Side-chain replacements in a minibinder against an Lrp/AsnC family regulator

The target was an Lrp/AsnC family transcriptional regulator from Cohnella, possibly a single domain of it: MLLTKRRKQFLRQLVDLYRATKLPIHYETLASALGVSKWTAYDMLKAIERMGLLIRSYGPNRGEGGRSQVLFTPTAQAEELCKAEADEPAGNPEEWQATKAAVLKLLGGVRAGGIGEALQRMNADLKRMKRSRDFCAYSIVILLAHLQHAGGRTEEFVRQMVQKAPSGEMRMTMFAGAVLGAVCQTMAEAGAELAELAGHYLKSVAGLTDHEKELMSDLLLEALV

The starting minibinder had this sequence: MLTEEERKKKRKELVKKMLPAGSKIAEILVKLDIDEDTISPFLAAMYEAGFIKIKEEVEEEAR

Folding the sequences together gives this model.
Amino acid sequence: MLLTKRRKQFLRQLVDLYRATKLPIHYETLASALGVSKWTAYDMLKAIERMGLLIRSYGPNRGEGGRSQVLFTPTAQAEELCKAEADEPAGNPEEWQATKAAVLKLLGGVRAGGIGEALQRMNADLKRMKRSRDFCAYSIVILLAHLQHAGGRTEEFVRQMVQKAPSGEMRMTMFAGAVLGAVCQTMAEAGAELAELAGHYLKSVAGLTDHEKELMSDLLLEALV
Amino acid sequence: MLTEEERKKKRKELVKKMLPAGSKIAEILVKLDIDEDTISPFLAAMYEAGFIKIKEEVEEEAR
Repeated sequence: MLLTKRRKQFLRQLVDLYRATKLPIHYETLASALGVSKWTAYDMLKAIERMGLLIRSYGPNRGEGGRSQVLFTPTAQAEELCKAEADEPAGNPEEWQATKAAVLKLLGGVRAGGIGEALQRMNADLKRMKRSRDFCAYSIVILLAHLQHAGGRTEEFVRQMVQKAPSGEMRMTMFAGAVLGAVCQTMAEAGAELAELAGHYLKSVAGLTDHEKELMSDLLLEALV
Repeated sequence: MLTEEERKKKRKELVKKMLPAGSKIAEILVKLDIDEDTISPFLAAMYEAGFIKIKEEVEEEAR
């Protein structure tokens, strides 16, 4: 079943509101949430209903002469579509390619030794990132910066260990451990911020879909060359 | 089959066995409830890289 991008946006918002309230949704509520006219919202919901993704119902008359409110409830199929899209957030290849390009550009600056302020700002911005994918990708840059600073034969050993990891998820997990080992050698050192980053990075990896894990492992391999 | 409580206990025991008491990373791994299948390879990699770094430093000081 094919939905336009705009219809998918409307459906997702309706499903989210229904999950939060457990009540059929009036089209004006959806219009307010999305910042569109009530007529636009109604026309959009009618189109989605015709595709079999909504059930129409009528609520109590609320001061309007004899007319019932038109309400919409998502079908099980609609909820499954929205769940599947949430589980595969890398469904927009252009968005991922932009993120990947930005990460690799920042990494180039790190290797050149010139972006200490950018890394500090990016570290501050990590807590504002809502997607595990984005958090994970930018965490890799920060972790690689620390690995580069450790230098020497240790850096080369870590690179080889990570490249030989048996799976993408294992690779990403081992990478964080190896960076900490190379940098933090006592529990009293100023590794507390790096330890917190590594822990949250591991949590972000666990939050990735299988497809996102593959994309992220490929990014890490590219970054290690 | 392990319950949620039994899994938490195993993770806590693994962290205590492999990390010094009071280490920040041990606190973070327990606090964030990181899965034991993740903790083991993470710690193994950490100890291997740390060992190599210590060995490198010893060799540089001997010169």

All structures and binding outcomes described here were predicted by computation, and none was measured in an assay.

The first mutant made three replacements in the starting binder: Leu32Tyr, Pro41Glu and Met46Phe. Predicted binding was greatly reduced, and the starting design remained the current lead. Leu32, in the binder's first helix, had rested on target Gly199 and made a backbone hydrogen bond to target Lys203. In the second helix, Pro41 had touched target Met170, and Met46 had covered target Gly177 and Leu180. The mutant could not be placed reliably on the target, so no single replacement could be blamed.

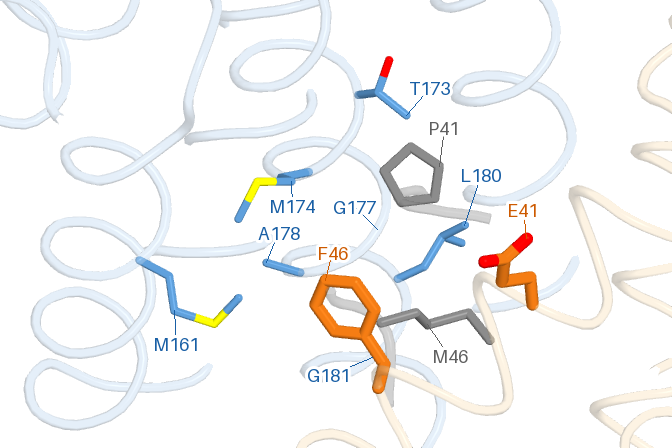
Met46Phe and Pro41Glu near target Met174, Gly177 and Leu180, with old side chains gray, new ones orange and target residues blue. Each close-up shows one of several predicted models, with close polar atoms joined by dashes; only those that persist from model to model count as bonds in the text.

The second mutant combined Leu19Ala, Met46Phe and Lys53Glu. It was far less likely to bind, by the model. Binder Leu19 had made no consistent contact, whereas Lys53 had touched target Thr154 and hydrogen-bonded to the backbone of target Ala150. Charged glutamate cannot donate such a bond, but without a dependable complex its effect could not be separated from those of the other replacements.

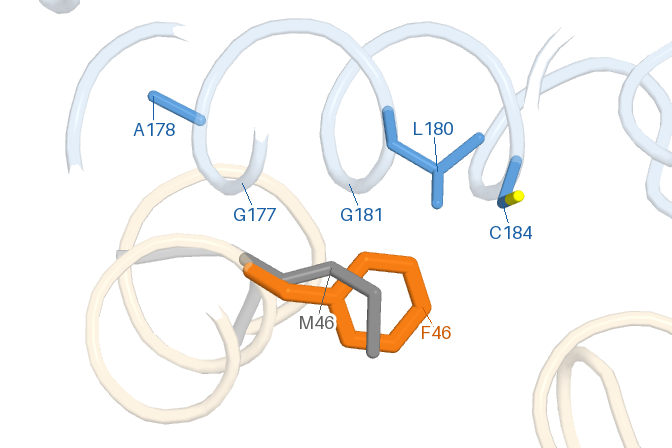
Met46Phe beside target Gly177, Leu180, Gly181 and Cys184.

The third mutant carried only Leu32Tyr and Met46Phe. It underperformed badly in silico, and its position on the target was uncertain. Pro41Glu was therefore not needed for a large loss. Placing these aromatic rings at the positions facing target Gly199 and Gly177 was enough, though either ring or both could have been responsible.

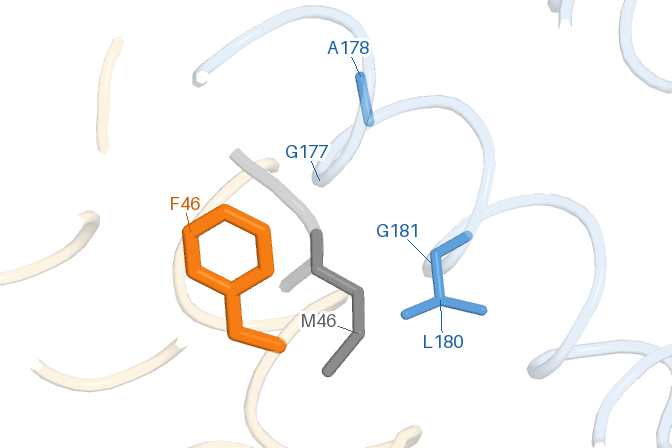
Met46Phe with target Gly177, Ala178, Leu180 and Gly181.

The fourth mutant paired Glu48Phe with Glu56Leu in the second helix. Predicted binding was essentially unchanged, and neither replacement was kept. Binder Phe48 touched target Phe157 and Met161, just as the glutamate had. Binder Leu56 still lay against target Arg153 but gave up the hydrogen bonds to that residue's backbone and to target Thr154. Added nonpolar contact may have offset the lost bonds, or neither change may have mattered much.

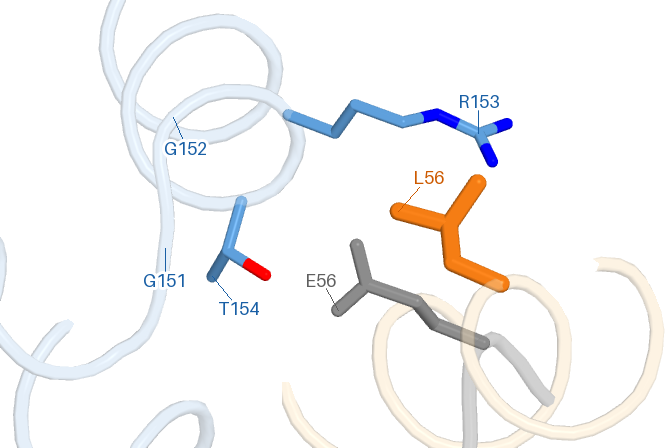
Glu56Leu next to target Gly152, Arg153 and Thr154.

The fifth mutant introduced Leu29Met, Leu32Phe and Ile34Arg, which together were predicted to diminish binding sharply. These positions spanned the end of the binder's first helix and the following loop. Leu29 had met target Leu202, Leu32 target Gly199, and Ile34 target Leu202 and Lys203. No trustworthy arrangement emerged, but arginine plausibly suited this site poorly, bringing a positive charge next to a leucine and a lysine.

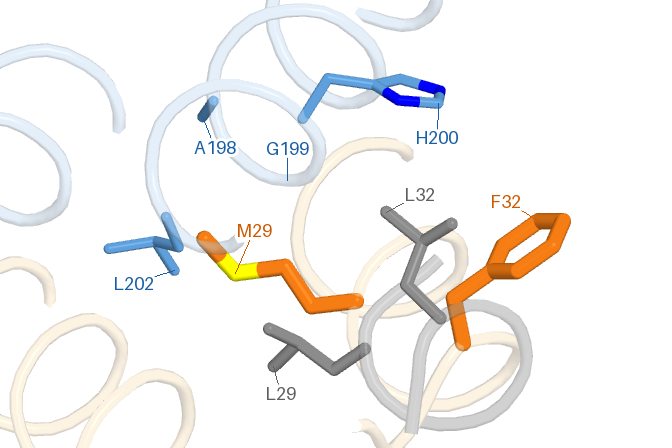
Leu32Phe and Leu29Met laid onto the earlier design's pose, near target Gly199, His200 and Leu202.

The sixth mutant contained Ala21Leu, Lys24Tyr and Glu56Asp. By the model, it was much less likely to bind. In the binder's first helix, Ala21 had only grazed target Met187, and Lys24 had lacked a regular partner. The larger side chains may have crowded this edge, or aspartate may have been too short to keep the bonds from binder Glu56 to target Arg153 and Thr154. The complex was too uncertain to tell.

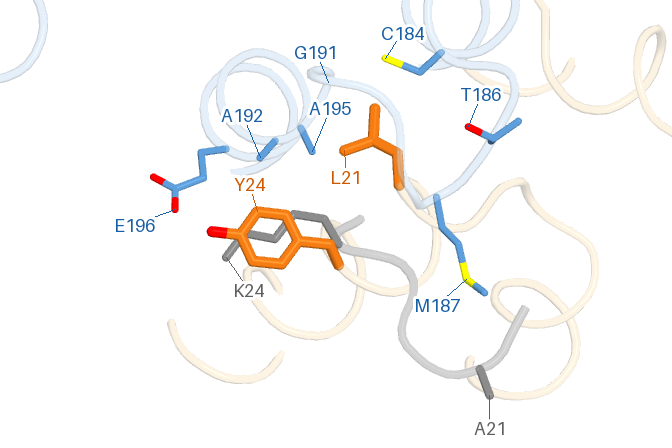
Ala21Leu and Lys24Tyr laid onto the earlier design's pose, near target Thr186, Met187 and Ala195.

The seventh mutant combined Leu32Tyr, Pro41Glu and Glu48Ala. Predicted binding was improved, and this became the current lead, with all three replacements carried forward. Binder Tyr32 still covered target Gly199 but also lay against target Glu196 and His200, hydrogen-bonding to both. Glycine leaves a shallow space on a helix, and tyrosine probably suited this one by laying a ring across it while reaching polar neighbors. Binder Glu41 kept the contact with target Met170, and Ala48 kept target Phe157 but lost Met161. Elsewhere, binder Lys31 gained a salt bridge to target Glu196. No replacement was isolated, but since Tyr32 and Glu41 were tolerated here, Met46Phe became the likelier cause of the losses in the first and third mutants.

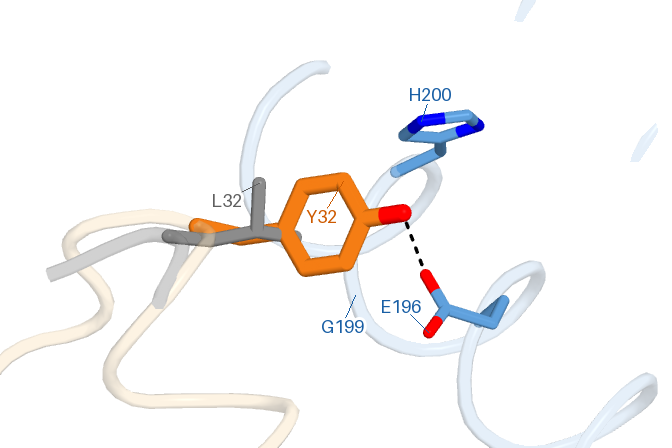
Leu32Tyr among target Glu196, Gly199 and His200.

The eighth mutant applied Tyr32His, Gly50Asn and Lys53Asp. It underperformed the current lead in silico by a wide margin. Binder His32 kept a hydrogen bond to target Glu196 but not to His200. Binder Asn50 bonded to the backbone of target Gly181, which the glycine had scarcely reached. Binder Asp53 bonded to target Gln185 but abandoned Ala150, Thr154 and Ala182. The new hydrogen bonds apparently did not repay what was lost.

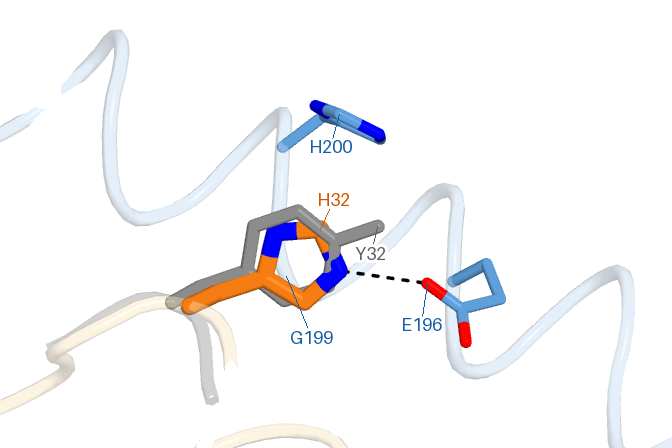
Tyr32His among target Glu196, Gly199 and His200.

The ninth mutant carried Arg7Lys, Glu41Leu and Met46Phe. Predicted binding was steeply reduced, and no credible placement was found. Binder Arg7 had made no lasting contact, Glu41 had touched target Met170, and Met46 had spanned target Gly177, Leu180 and Gly181. The recurrence of Phe46 strengthened the suspicion against it, although it again came with other replacements.

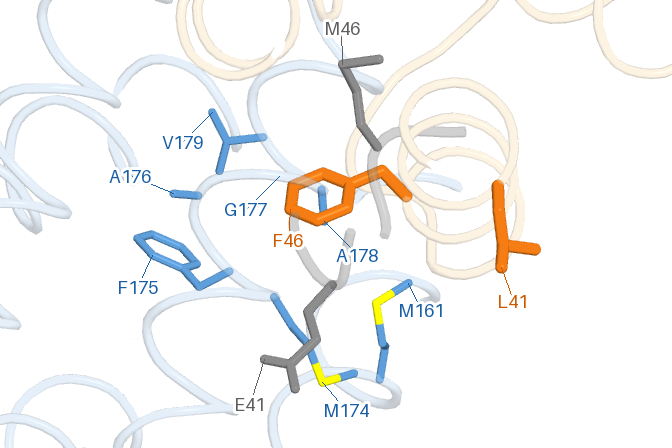
Met46Phe and Glu41Leu laid onto the earlier design's pose, near target Met161, Met174 and Gly177.

The tenth mutant paired Met46Tyr with Glu57Ile. The pair was predicted to boost binding, and both replacements entered the current lead. Binder Tyr46 covered target Gly177, Leu180 and Gly181, as methionine had, so bulk alone could not explain the results with phenylalanine. Binder Glu57 had only brushed target Gln185, whereas Ile57 settled against both Gln185 and Thr186. Some contacts from the binder's first helix to target Thr186 and Met187 disappeared. The gain may have come from the branched isoleucine, from the flat tyrosine ring lying over the glycines, or from both.

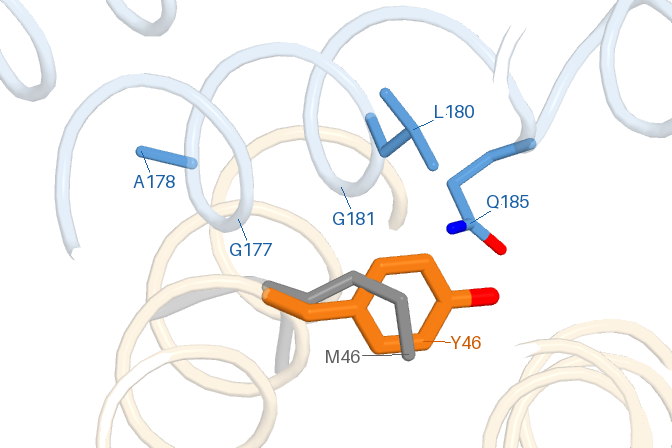
Met46Tyr beside target Gly177, Leu180, Gly181 and Gln185.

The eleventh mutant introduced Leu14Tyr, Met18Asn and Ala45Gln. The model rated it far less likely to bind. Binder Tyr14 just reached target Gln185, and Asn18 hydrogen-bonded to that glutamine where methionine had leaned on it. Binder Gln45 kept alanine's contacts with target Met174, Gly177 and Ala178 and added Met161. The contacts alone did not explain the loss. One possibility was the cost of burying a larger, polar amide in a snug nonpolar site.

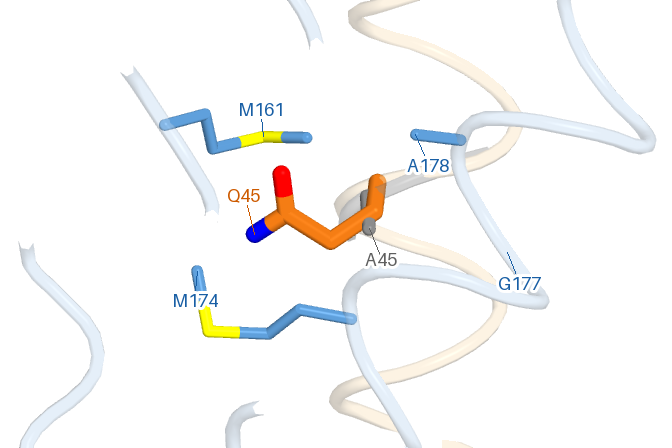
Ala45Gln with target Met161, Met174, Gly177 and Ala178.

The twelfth mutant contained Lys31Tyr, Tyr32Ser and Phe42Thr. Predicted binding was greatly reduced, and the binder had no well-defined position. The replacements removed the charge that had paired with target Glu196 and the ring over target Gly199. They also shrank binder Phe42, which had filled a nonpolar patch of target Ala176, Gly177, Leu180, Ala198 and Leu202. Threonine was probably too small and polar for that patch.

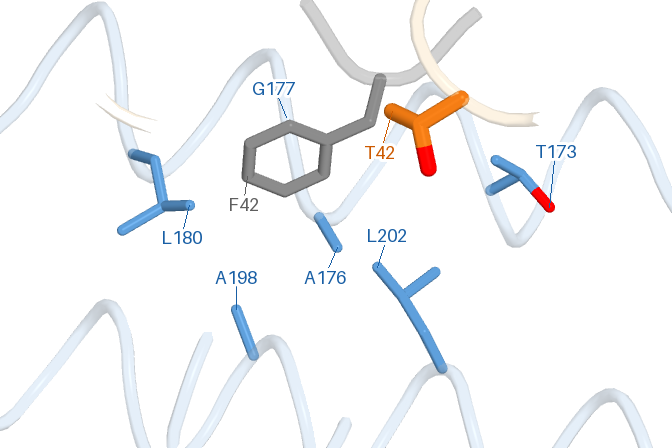
Phe42Thr amid target Ala176, Gly177, Leu180, Ala198 and Leu202.

The thirteenth mutant combined Ile25Leu, Gly50His and Ile54Leu, and it strongly underperformed in silico. Binder Leu25 retained target Leu180 and Ala195 and added Met187, while position 54 lost a marginal contact with target Gln185. Binder His50 hydrogen-bonded to the backbone of target Gly181 and Cys184. However, binder Phe42 lost target Leu180, and binder Met18 and Lys53 lost target Gln185. A side chain in place of Gly50 may have disturbed the close approach of the helices.

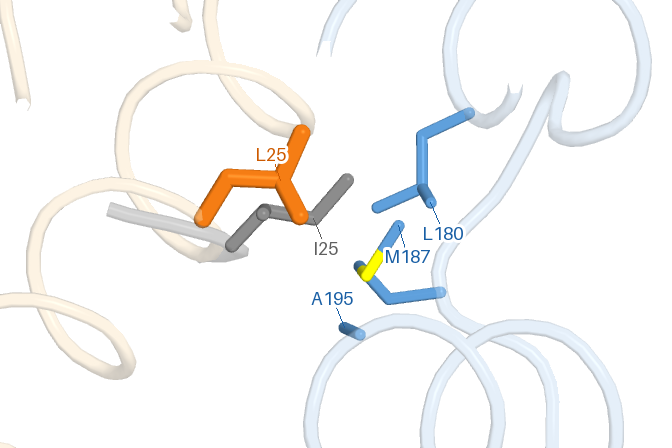
Ile25Leu near target Leu180, Met187 and Ala195.

The fourteenth mutant carried Tyr46Phe, Lys53Glu and Glu60Lys. It was less likely to bind, by the model. Binder Phe46 kept the tyrosine's contacts and added target Cys184, so phenylalanine could be accommodated here, and the contacts did not reveal why a hydroxyl might matter. Binder Glu53 hydrogen-bonded to target Thr154 but no longer touched Ala182 or Gln185, and binder Lys60 had no steady partner. Binder Glu56 exchanged its bond to the backbone of target Arg153 for a salt bridge. Losing the lysine's long side chain at position 53 may have contributed to the decline.

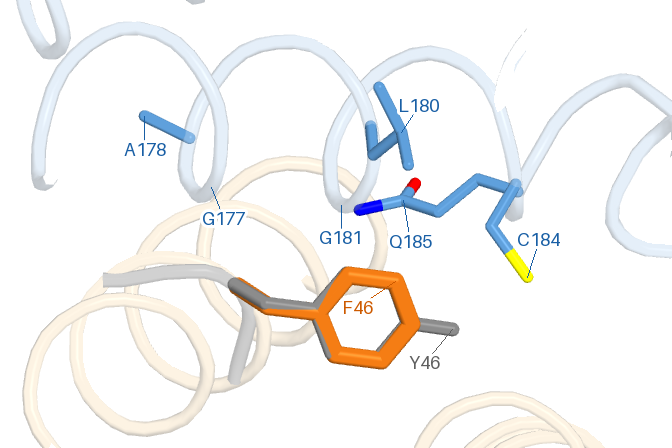
Tyr46Phe beside target Gly177, Leu180, Gly181 and Cys184.

The fifteenth mutant paired Tyr46Val with Gly50Lys. These were predicted to diminish binding severely, and no reliable complex resulted. Valine was probably too short to span target Gly177, Leu180 and Gly181 as tyrosine had. Lysine also put a long, charged side chain near target Gly181 and Gln185, where the binder had previously had none.

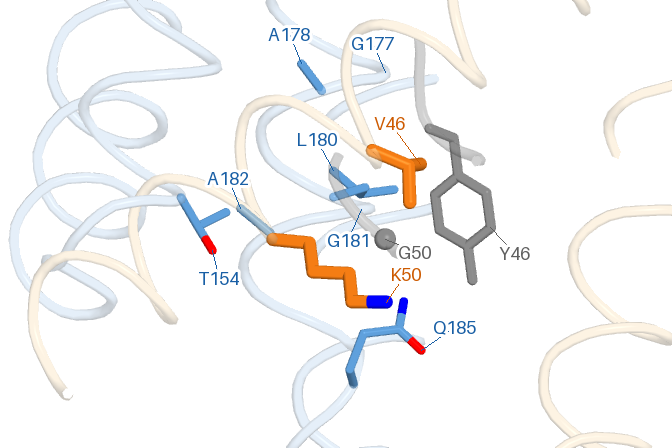
Tyr46Val and Gly50Lys laid onto the earlier design's pose, near target Gly177, Gly181 and Gln185.

The sixteenth mutant introduced Glu41Tyr and Tyr46Asn. Predicted binding was reduced, and the current lead stood. Binder Tyr41 touched target Met170, as glutamate had. Binder Asn46 hydrogen-bonded to the backbone of target Gly177 but no longer reached Leu180 or Gly181, and some contacts with target Gln185 and Thr186 were lost elsewhere. This suggested that broad coverage at position 46 was worth more than the added hydrogen bond.

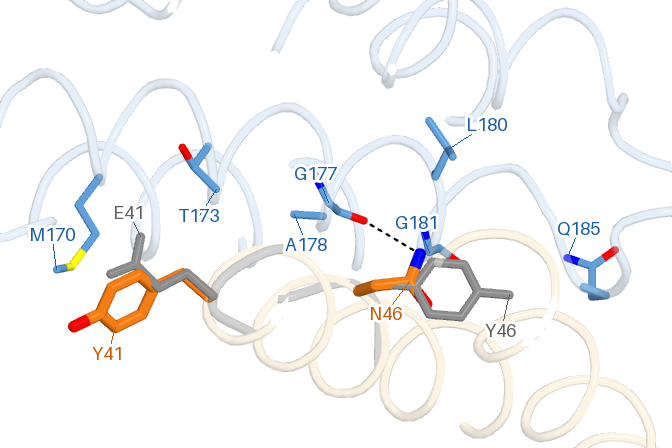
Tyr46Asn and Glu41Tyr with target Met170, Gly177, Leu180 and Gly181.

The best design overall was the tenth mutant, which carried Leu32Tyr, Pro41Glu, Met46Tyr, Glu48Ala and Glu57Ile. Its interface was modelled with confidence, and it far outperformed the starting design in silico.

Its sequence was: MLTEEERKKKRKELVKKMLPAGSKIAEILVKYDIDEDTISEFLAAYYAAGFIKIKEIVEEEAR

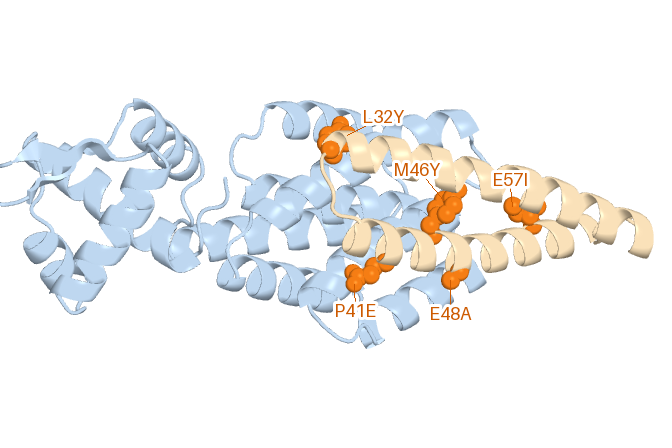
The whole final complex, with the target pale blue, the binder pale orange and side chains that differ from the start as orange spheres.

The predictions favored a binder that covered the target's exposed helical glycines and the nonpolar residues around them. At the center, binder Phe42 bridged target Leu180 and Leu202, supported by aliphatic Ile25, Leu29 and Ile34 of the binder. Binder Tyr46 lay over target Gly177 and Gly181, while the binder's small Ala45, Ala49 and Gly50 appeared to let the helices approach closely. At one end, the favored design placed Tyr32 over target Gly199 and a positive Lys31 beside target Glu196. At the other, it used a long Lys53 against target Thr154 and Ala182, a hydrogen-bonding Glu56 at target Arg153 and Thr154, and a nonpolar Ile57 against target Gln185 and Thr186. Binder positions 41 and 48 tolerated quite different side chains.

The predictions disfavored mutants that enlarged binder Ala45 or Gly50, made position 53 acidic, put arginine at 34, shrank Phe42, or placed phenylalanine, valine or asparagine at 46. Each of these cautions was an inference from combined replacements. Overall, the predictions favored preserving close nonpolar packing over trading it for new hydrogen bonds.